# Antibody variants against an SCP2 sterol-binding domain

The target is the SCP2 sterol-binding domain-containing protein of a Hydrogenedentes bacterium.

Target (residues cited without a prefix): MADTAKEFDTAKEFFDGLKDSIDPEKIKGIDATYQWDIAEAGKWYAVLLDGGVEVSEGEAESSDITISCSESDWLDIVSGKLNGQMAFLTGKLKIQGDMSLAMKLQSFTG

Starting Fv (heavy H: and light L:, each numbered sequentially): VH: EVQLVESGGGLVQPGGSLRLSCAASGFTLSNHSMSWVRQAPGKGLEWVATIDNKDGSTYYLDSVKGRFTISRDSSKNTLYLQMNSLRAEDTAVYYCAPEVFGTLYYWGQGTLVTVSS VL: DIQMTQSPSSLSASVGDRVTITCKASQNIKNYLAWYQQKPGKAPKTLIYLANILETGVPSRFSGSGSGTDFTLTISSLQPEDFATYFCLQLYSKPYTFGQGTKVEIK

The predicted pose of the binder on its target:
């Protein structure tokens, strides 16, 4: 849940700012590649390594987890308008790959 | 909107059988691991059984193994608990719930099973 | 099997009090710990999942902390609607196990 979360007009705006918004302490111990497939908007991936993060547009050569949803649903999730657990339960948010990484997602995207 | 409705509870004599149902709407039940949890009157919560969403593997509380069977019917979007050889200690309210991100996220209202002479 | 030891089993408190409830796991369960609130005659309601993430719509006076084996639920300023029984649940491994519950009563 994002407390007083910044609202974004587009998925690109969110991902362009993602590296700078992440607290390095919250991603220590995560060595993984997260892939996003945001319908109608595009694809982004984040490589988390050694407490650092690099975010890129497009598809990674390989990823540990893929997160898919519509642009409007993604923006509603990150702003707190849509509950992420409810989005997953109802199929608005789809996750393929390592589910333990999905559980960590809330801690660094909120 | 998401709903879970448990049914099939009632009064049954020891050694009898009941089948509980949990009808889901607003989500596809077979996409999620589903659990039954029970609560004896005035007591705490006790996990009973889970059916795994990926391979359909089933898991049971030791005291119900061999007597209870968890199953689902995707065409009816419904979870079941077949309870055989019922004992007085099985008396409880039975809830169903999906597993979402390390929690039993959304619980139905429960259905009461009373095992008594 | 993982045992969850919840304490206290009951407590009496006044509106406005800070309330702390603990759960201790018999083995490392990482952060796979949820907290539930249950009022008489009702189904449990999710308060906190993954040890410290507040469910949508749950008031910010509730918070969770801990990882590994020691976990805490805190109510910073108890309200009349918070008188209930609270349970922790580990979902690290089957059999999933609950704490025994903590009944929070009016003093």

All structures and binding verdicts here are computed predictions, and none has been tested by experiment.

## H:G26L + H:F27L

Problem: What verdict would you give H:G26L + H:F27L for binding the target?

Solution: Unfavourable; predicted binding goes down. In CDR-H1, H:Phe27 packs against Leu89 and Thr90, whereas the smaller leucine reaches only Leu89. Framework H:Val2 also loses Leu89, while H:Leu26, like glycine, merely grazes Thr90. Thinner hydrophobic cover may explain the decline. The starting design remains the parent sequence.

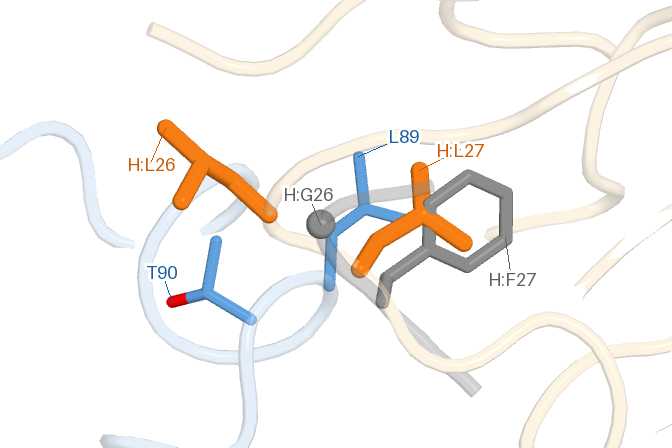
H:F27L and H:G26L near Leu89 and Thr90, with old side chains gray, new ones orange and target residues blue. Each close-up shows one of several predicted models, with close polar atoms joined by dashes; a bond that most other predictions lack is treated as absent in the text.

## H:G26N + H:F101W + L:Y32W + L:L50Q

Problem: Does this variant disrupt the binder's association with the target?

Solution: No, predicted association is essentially unaffected. In CDR-H3, H:Trp101 keeps Gln85, Phe88 and Met103 but trades Ile95 and Met99 for Gly84 and Leu93. L:Trp32 gains Met103, L:Gln50 retains leucine's contact with it, and H:Asn26 stays marginal. Exchanging one hydrophobic contact for another may bring little net gain. Nothing is kept.

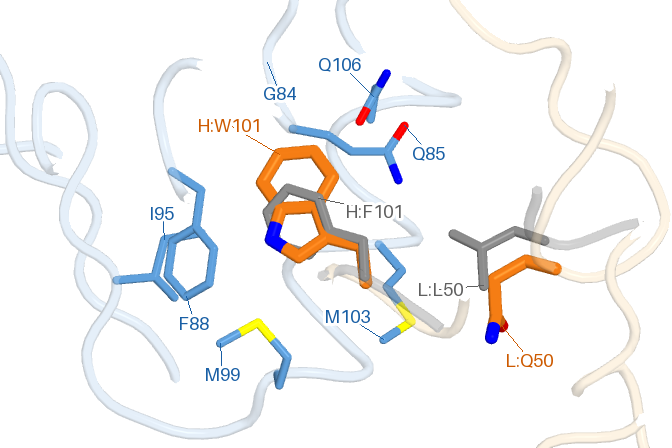
H:F101W and L:L50Q near Gln85, Phe88 and Met103.

## H:N31D + H:H32F + H:N53G + L:N52D

Problem: Do these changes make this a better binder?

Solution: No, it is predicted to be about the same. In CDR-H1, H:Phe32 packs against Phe88 and Leu89 as histidine does, but cannot hydrogen-bond to the Leu89 backbone. A more hydrophobic ring may offset that loss. The other positions make no lasting contact, and the parent sequence stands.

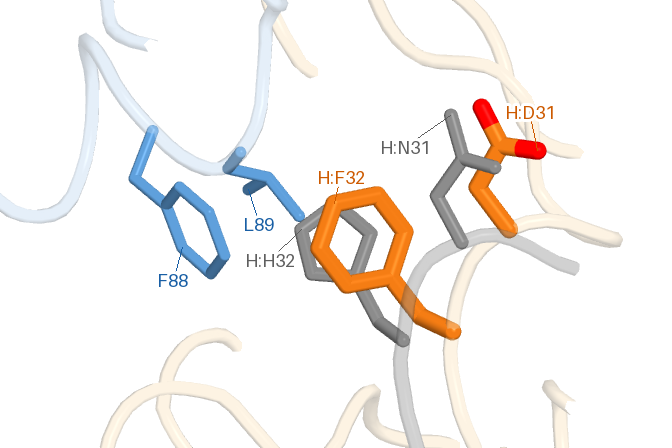
H:H32F and H:N31D with Phe88 and Leu89.

## H:F101W + H:Y105K + H:Y106P + L:T56D

Problem: Tag this variant as better, worse or a tie.

Solution: Worse, by prediction. The CDR-H3 tyrosines H:Tyr105 and H:Tyr106 both cover Met86, and neither replacement does. H:Lys105 and L:Tyr49 gain hydrogen bonds to Gln85, while L:Asp56 keeps threonine's bond to Asn83 and L:Glu55 loses its own. H:Trp101 still packs broadly, so uncovering the nonpolar methionine is a plausible cost. The variant is dropped.

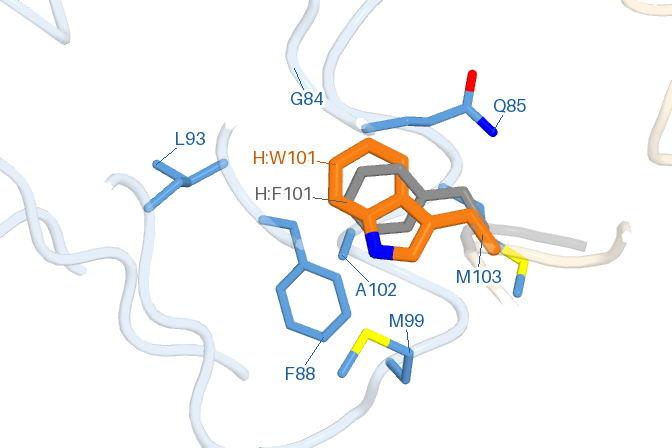
H:F101W among Gln85, Phe88, Leu93 and Met103.

## H:Y105F + L:N31D

Problem: What is your verdict on H:Y105F + L:N31D for target binding?

Solution: Favourable; predicted binding goes up. Without the hydroxyl, H:Phe105 keeps Gln85 and Met86 and adds Leu89, suggesting that a nonpolar ring suits this helical surface. Position L:31 in CDR-L1 has no steady contact before or after, although its contribution cannot be separated. Both changes enter the parent sequence.

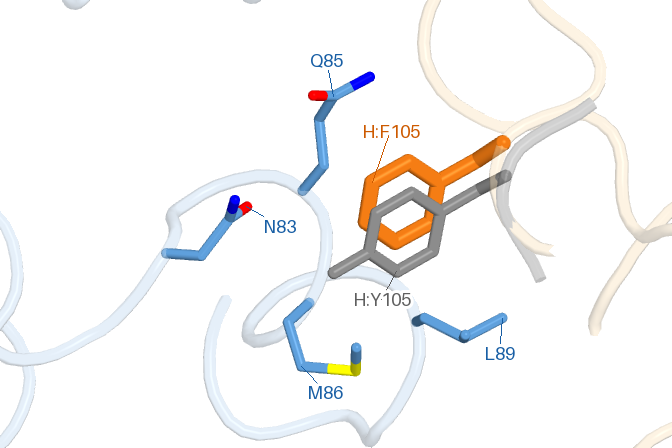
H:Y105F beside Asn83, Gln85, Met86 and Leu89.

## H:P98D + H:F101D + H:Y106W + L:L54I

Problem: Do these changes disrupt association with the target?

Solution: Yes, predicted association is severely disrupted, and no reliable complex emerges. In the parent sequence, H:Pro98 meets Leu89, H:Phe101 lies among largely hydrophobic residues, H:Tyr106 covers Met86 and L:Leu54 only brushes Gln106. Burying two aspartates against nonpolar surface is probably costly. None is retained.

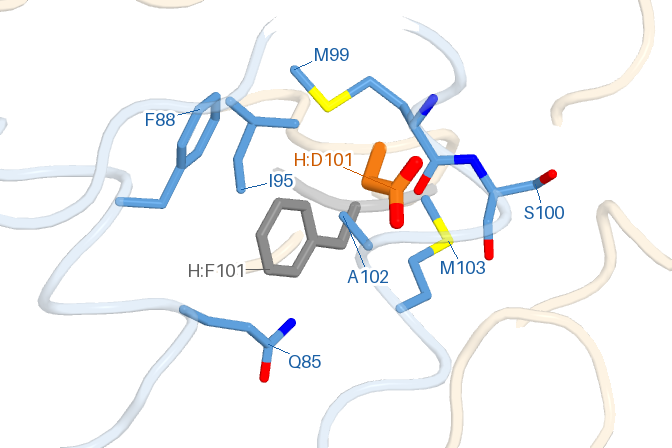
H:F101D overlaid on the parent's pose, near Phe88, Ile95, Met99 and Met103.

## L:Y49H + L:L50E

Problem: Does L:Y49H + L:L50E make a better binder?

Solution: No, the prediction is scarcely different. Framework L:His49 preserves tyrosine's packing on Gln85, and L:Glu50 in CDR-L2 preserves leucine's on Met103. Elsewhere, H:Phe105 gains Asn83 and L:Ile53 gains Gln106. These two sites appear to tolerate polar side chains. The parent sequence is unchanged.

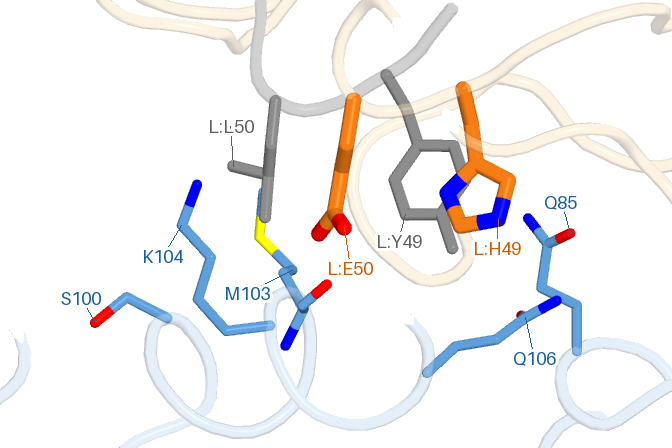
L:Y49H and L:L50E near Gln85, Met103 and Gln106.

## H:P98S + H:V100A + H:Y106R + L:Y32S

Problem: Is this variant better, worse or a tie?

Solution: Far worse in the prediction, with no trustworthy binding geometry. In the parent sequence, H:Pro98, H:Val100 and H:Tyr106 together cover Gln85, Met86, Phe88 and Leu89, while L:Tyr32 skims Ser100. Smaller or charged replacements probably strip away nonpolar packing, and losing proline may loosen CDR-H3. The variant is discarded.

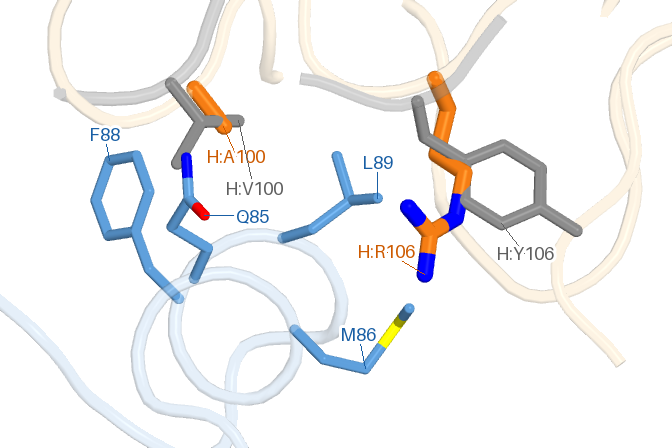
H:V100A and H:Y106R with Gln85, Met86, Phe88 and Leu89.

## H:H32F + H:F101W + H:G102K + L:N52D

Problem: What verdict would you give this combination for binding?

Solution: Favourable; computed binding rises, and all four changes join the parent sequence. H:Lys102 packs against Met103, which glycine hardly reaches, presumably using its long aliphatic stem. H:Trp101 again exchanges Ile95 and Met99 for Gly84 and Leu93. H:Phe32 keeps its packing without histidine's hydrogen bond, and L:Asp52 just reaches Lys26. Only the lysine is absent from the earlier ties, but the backgrounds differ, so it cannot take sole credit.

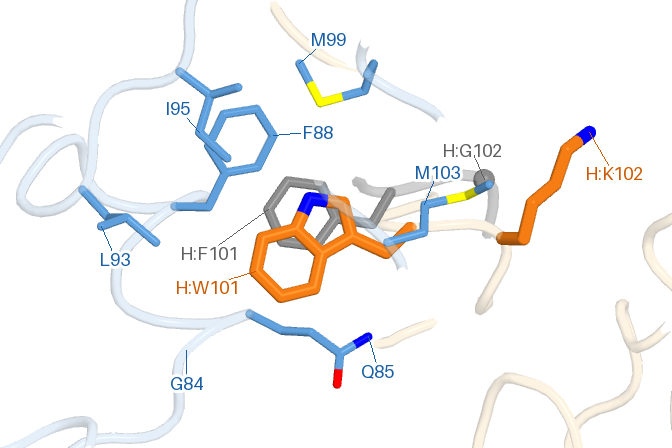
H:F101W and H:G102K near Phe88, Leu93 and Met103.

## H:F32H + H:W101F + H:K102H + L:I53Y

Problem: Does this set disrupt the binder's association with the target?

Solution: Yes, modelled association weakens. H:His32 recovers the bond to the Leu89 backbone, and H:His102 still meets Met103. However, H:Phe101 swaps Gly84 and Leu93 for Ile95 and Ala102, and L:Tyr53 in CDR-L2 replaces isoleucine's packing on Gln106 with glancing contacts. Either change in packing might outweigh the restored bond. The parent sequence stays.

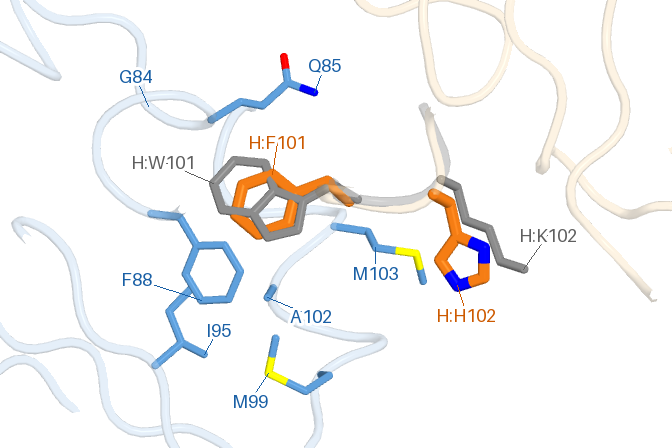
H:W101F and H:K102H near Phe88, Ile95 and Met103.

## H:F32Y + L:I53M

Problem: Does H:F32Y + L:I53M improve this binder?

Solution: No, it is predicted to be a worse one. H:Tyr32 keeps the ring packing and adds hydrogen bonds to the backbones of Phe88 and Leu89. L:Met53 shifts from Gln106 to Lys104, and the L:Leu54 backbone gains a bond to Gln106. These contacts do not readily explain the decline. Neither change is kept.

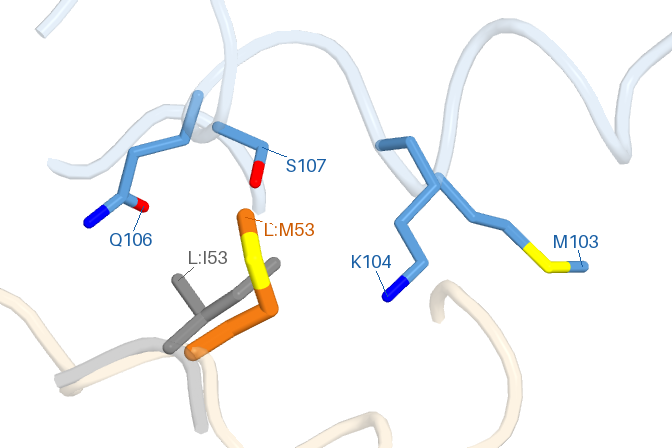
L:I53M beside Lys104 and Gln106.

## H:F32L + H:D52S + L:D52N + L:E55N

Problem: Which tag fits this variant: better, worse or tie?

Solution: Worse, by a large predicted margin. H:Leu32 holds Leu89 but loses Phe88, and the parent sequence's salt bridge from L:Asp31 to Lys104 disappears. L:Asn52 no longer brushes Lys26, L:Asn55 preserves the bond to Asn83, and position H:52 remains out of contact. The missing ring and charge pair may both matter. The variant is set aside.

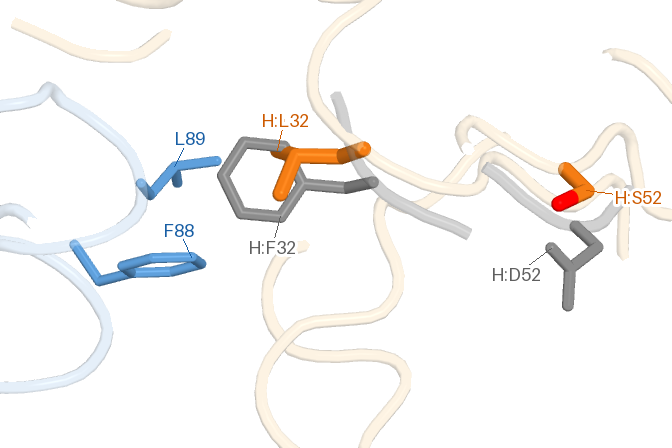
H:F32L and H:D52S with Phe88 and Leu89.

## H:P98Y + H:F105Y + H:Y106F + L:E55P

Problem: How would you judge these changes for target binding?

Solution: Strongly unfavourable; predicted binding falls, and the complex cannot be placed confidently. Tyrosine may crowd the space H:Pro98 occupies against Leu89, and L:Pro55 cannot supply glutamate's side-chain bond to Asn83. The aromatic swaps over Met86 seem milder, especially as the starting design accommodates H:Tyr105. None carries forward.

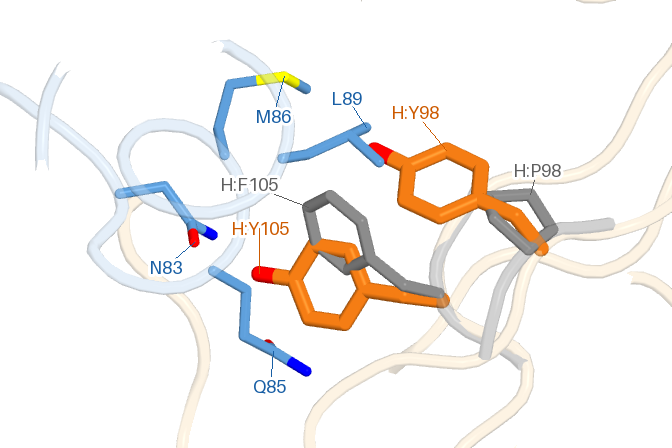
H:F105Y and H:P98Y superimposed on the parent's pose, near Met86 and Leu89.

## L:D31E + L:Y49F + L:L50Y + L:I53K

Problem: Do these light-chain changes disrupt association?

Solution: No, computed association is roughly unaffected. L:Glu31 loses the Lys104 salt bridge, and L:Phe49 loses tyrosine's hydrogen bond to Gln106. In return, L:Tyr50 adds Lys104 to its Met103 packing, H:Trp101 reaches Met99, and the L:Leu54 backbone bonds to Gln106, which L:Lys53 still touches. Gains apparently balance losses, and the parent sequence stands.

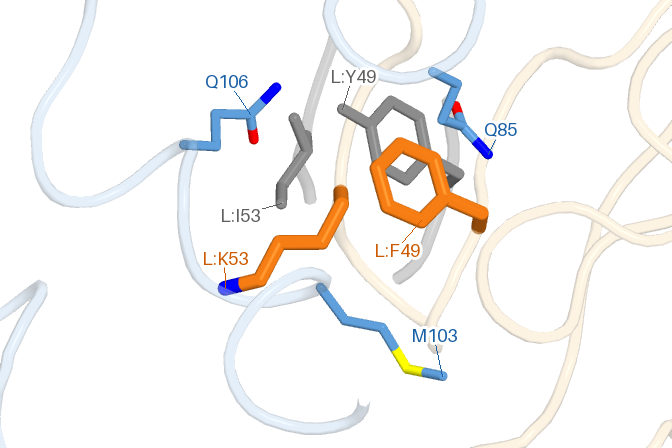
L:I53K and L:Y49F near Gln85, Met103 and Gln106.

## H:S33D + H:N53D + H:W101F + L:L91Y

Problem: Does this combination make a better binder?

Solution: No, the prediction is for a worse one. H:Phe101 gives up Gly84, Leu93 and Met103 for Ile95, Met99 and Ala102. Neither aspartate engages the target, L:Tyr91 in CDR-L3 only grazes Met103, and L:Ser60 gains a bond to Asp3. This second decline with phenylalanine suggests that tryptophan suits this background, though neither variant isolates it. Nothing is adopted.

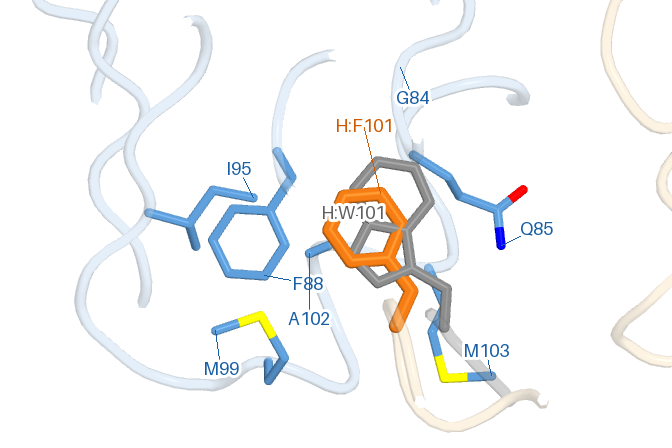
H:W101F among Phe88, Ile95, Met99 and Ala102.

## H:F27L + H:F105L + H:Y106F + L:T56R

Problem: Would you tag this variant better, worse or tie?

Solution: Much worse as modelled, with no dependable pose. The parent sequence covers Met86 and Leu89 with the rings of H:Phe27, H:Phe105 and H:Tyr106, and two of these shrink to leucine. Arginine also replaces the compact L:Thr56 beside Asn83. Lost aromatic cover or crowding could be responsible. The variant is dropped.

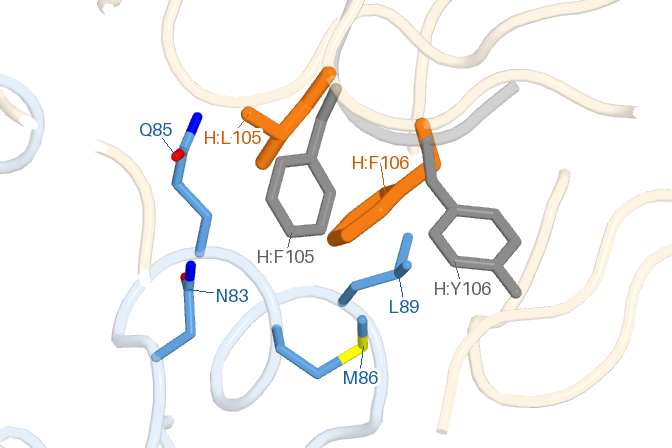
H:F105L and H:Y106F laid over the parent's pose, near Asn83, Met86 and Leu89.

## H:F32D + L:D31G + L:E55Q + L:T56I

Problem: What verdict does this variant earn for binding?

Solution: Very unfavourable; predicted binding drops sharply. H:Asp32 loses Phe88 and puts a charge against Leu89. L:Gly31 forfeits the Lys104 salt bridge, and L:Tyr49 loses its bond to Gln106. L:Gln55 and L:Ile56 both keep Asn83, with glutamine also bonding to Gln85. An earlier tie lacks the same bridge and Gln106 bond, making H:Asp32 the leading suspect. The parent sequence remains.

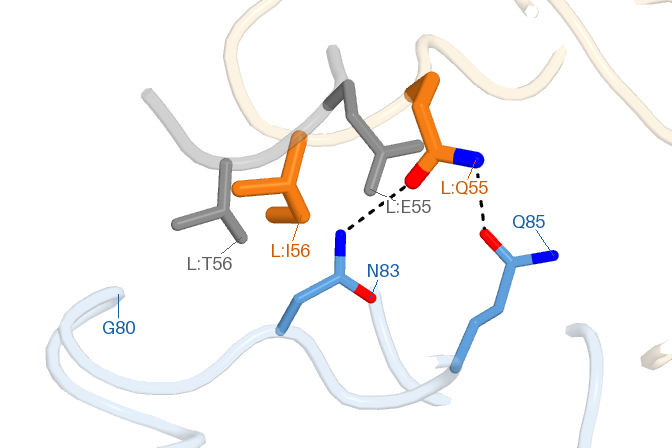
L:T56I and L:E55Q near Gly80, Asn83 and Gln85.

## H:F27P + L:D31P

Problem: Does H:F27P + L:D31P disrupt association with the target?

Solution: Yes, association is predicted to weaken. H:Pro27 still touches Leu89, though it offers less surface than phenylalanine, and L:Pro31 loses the salt bridge to Lys104. Proline may also strain either CDR loop. Neither change is retained.

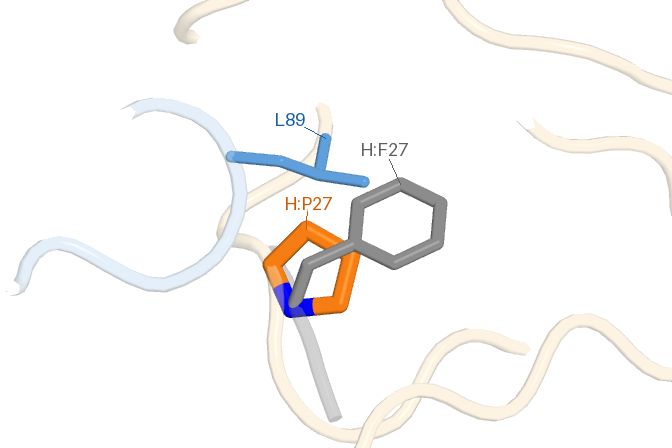
H:F27P beside Leu89.

## The resulting design

The best design carries H:H32F + H:F101W + H:G102K + H:Y105F + L:N31D + L:N52D. It is predicted to bind far better than the starting design, with moderate confidence in the modelled interface.

Final sequence: VH: EVQLVESGGGLVQPGGSLRLSCAASGFTLSNFSMSWVRQAPGKGLEWVATIDNKDGSTYYLDSVKGRFTISRDSSKNTLYLQMNSLRAEDTAVYYCAPEVWKTLFYWGQGTLVTVSS VL: DIQMTQSPSSLSASVGDRVTITCKASQNIKDYLAWYQQKPGKAPKTLIYLADILETGVPSRFSGSGSGTDFTLTISSLQPEDFATYFCLQLYSKPYTFGQGTKVEIK

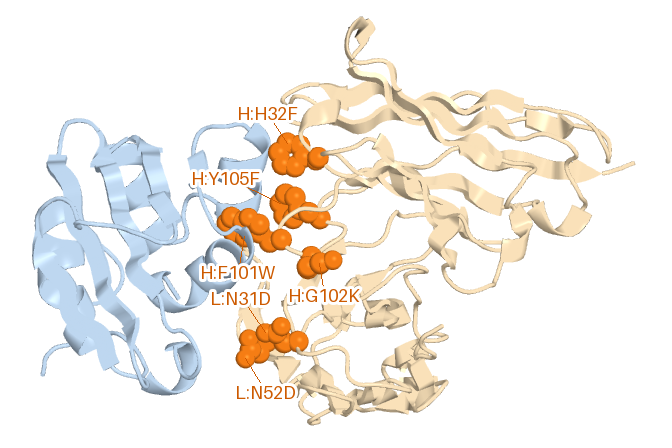
The whole final complex, with the target pale blue, the binder pale orange and changed side chains as orange spheres.

## What the predictions favour

The predictions favour nonpolar, largely aromatic cover over the helical residues Gln85, Met86, Phe88 and Leu89. Phenylalanines at H:27, H:32 and H:105 supply it, together with H:Val2, H:Pro98, H:Val100 and H:Tyr106. H:Trp101 spans Phe88, Leu93 and Met103, and the long H:Lys102 adds packing on Met103.

The light chain supplies polar partners: L:Asp31 for Lys104, L:Tyr49 for Gln106 and L:Glu55 for Asn83. Positions L:49 and L:50 appear fairly tolerant, while both variants replacing L:Ile53 with tyrosine or methionine fare worse.

The predictions argue against aspartate on the hydrophobic patch, shrinking its aromatic rings, replacing H:Pro98, or trading packing for extra hydrogen bonds. Because every variant combines changes, these preferences are inferences about positions that are never tested alone.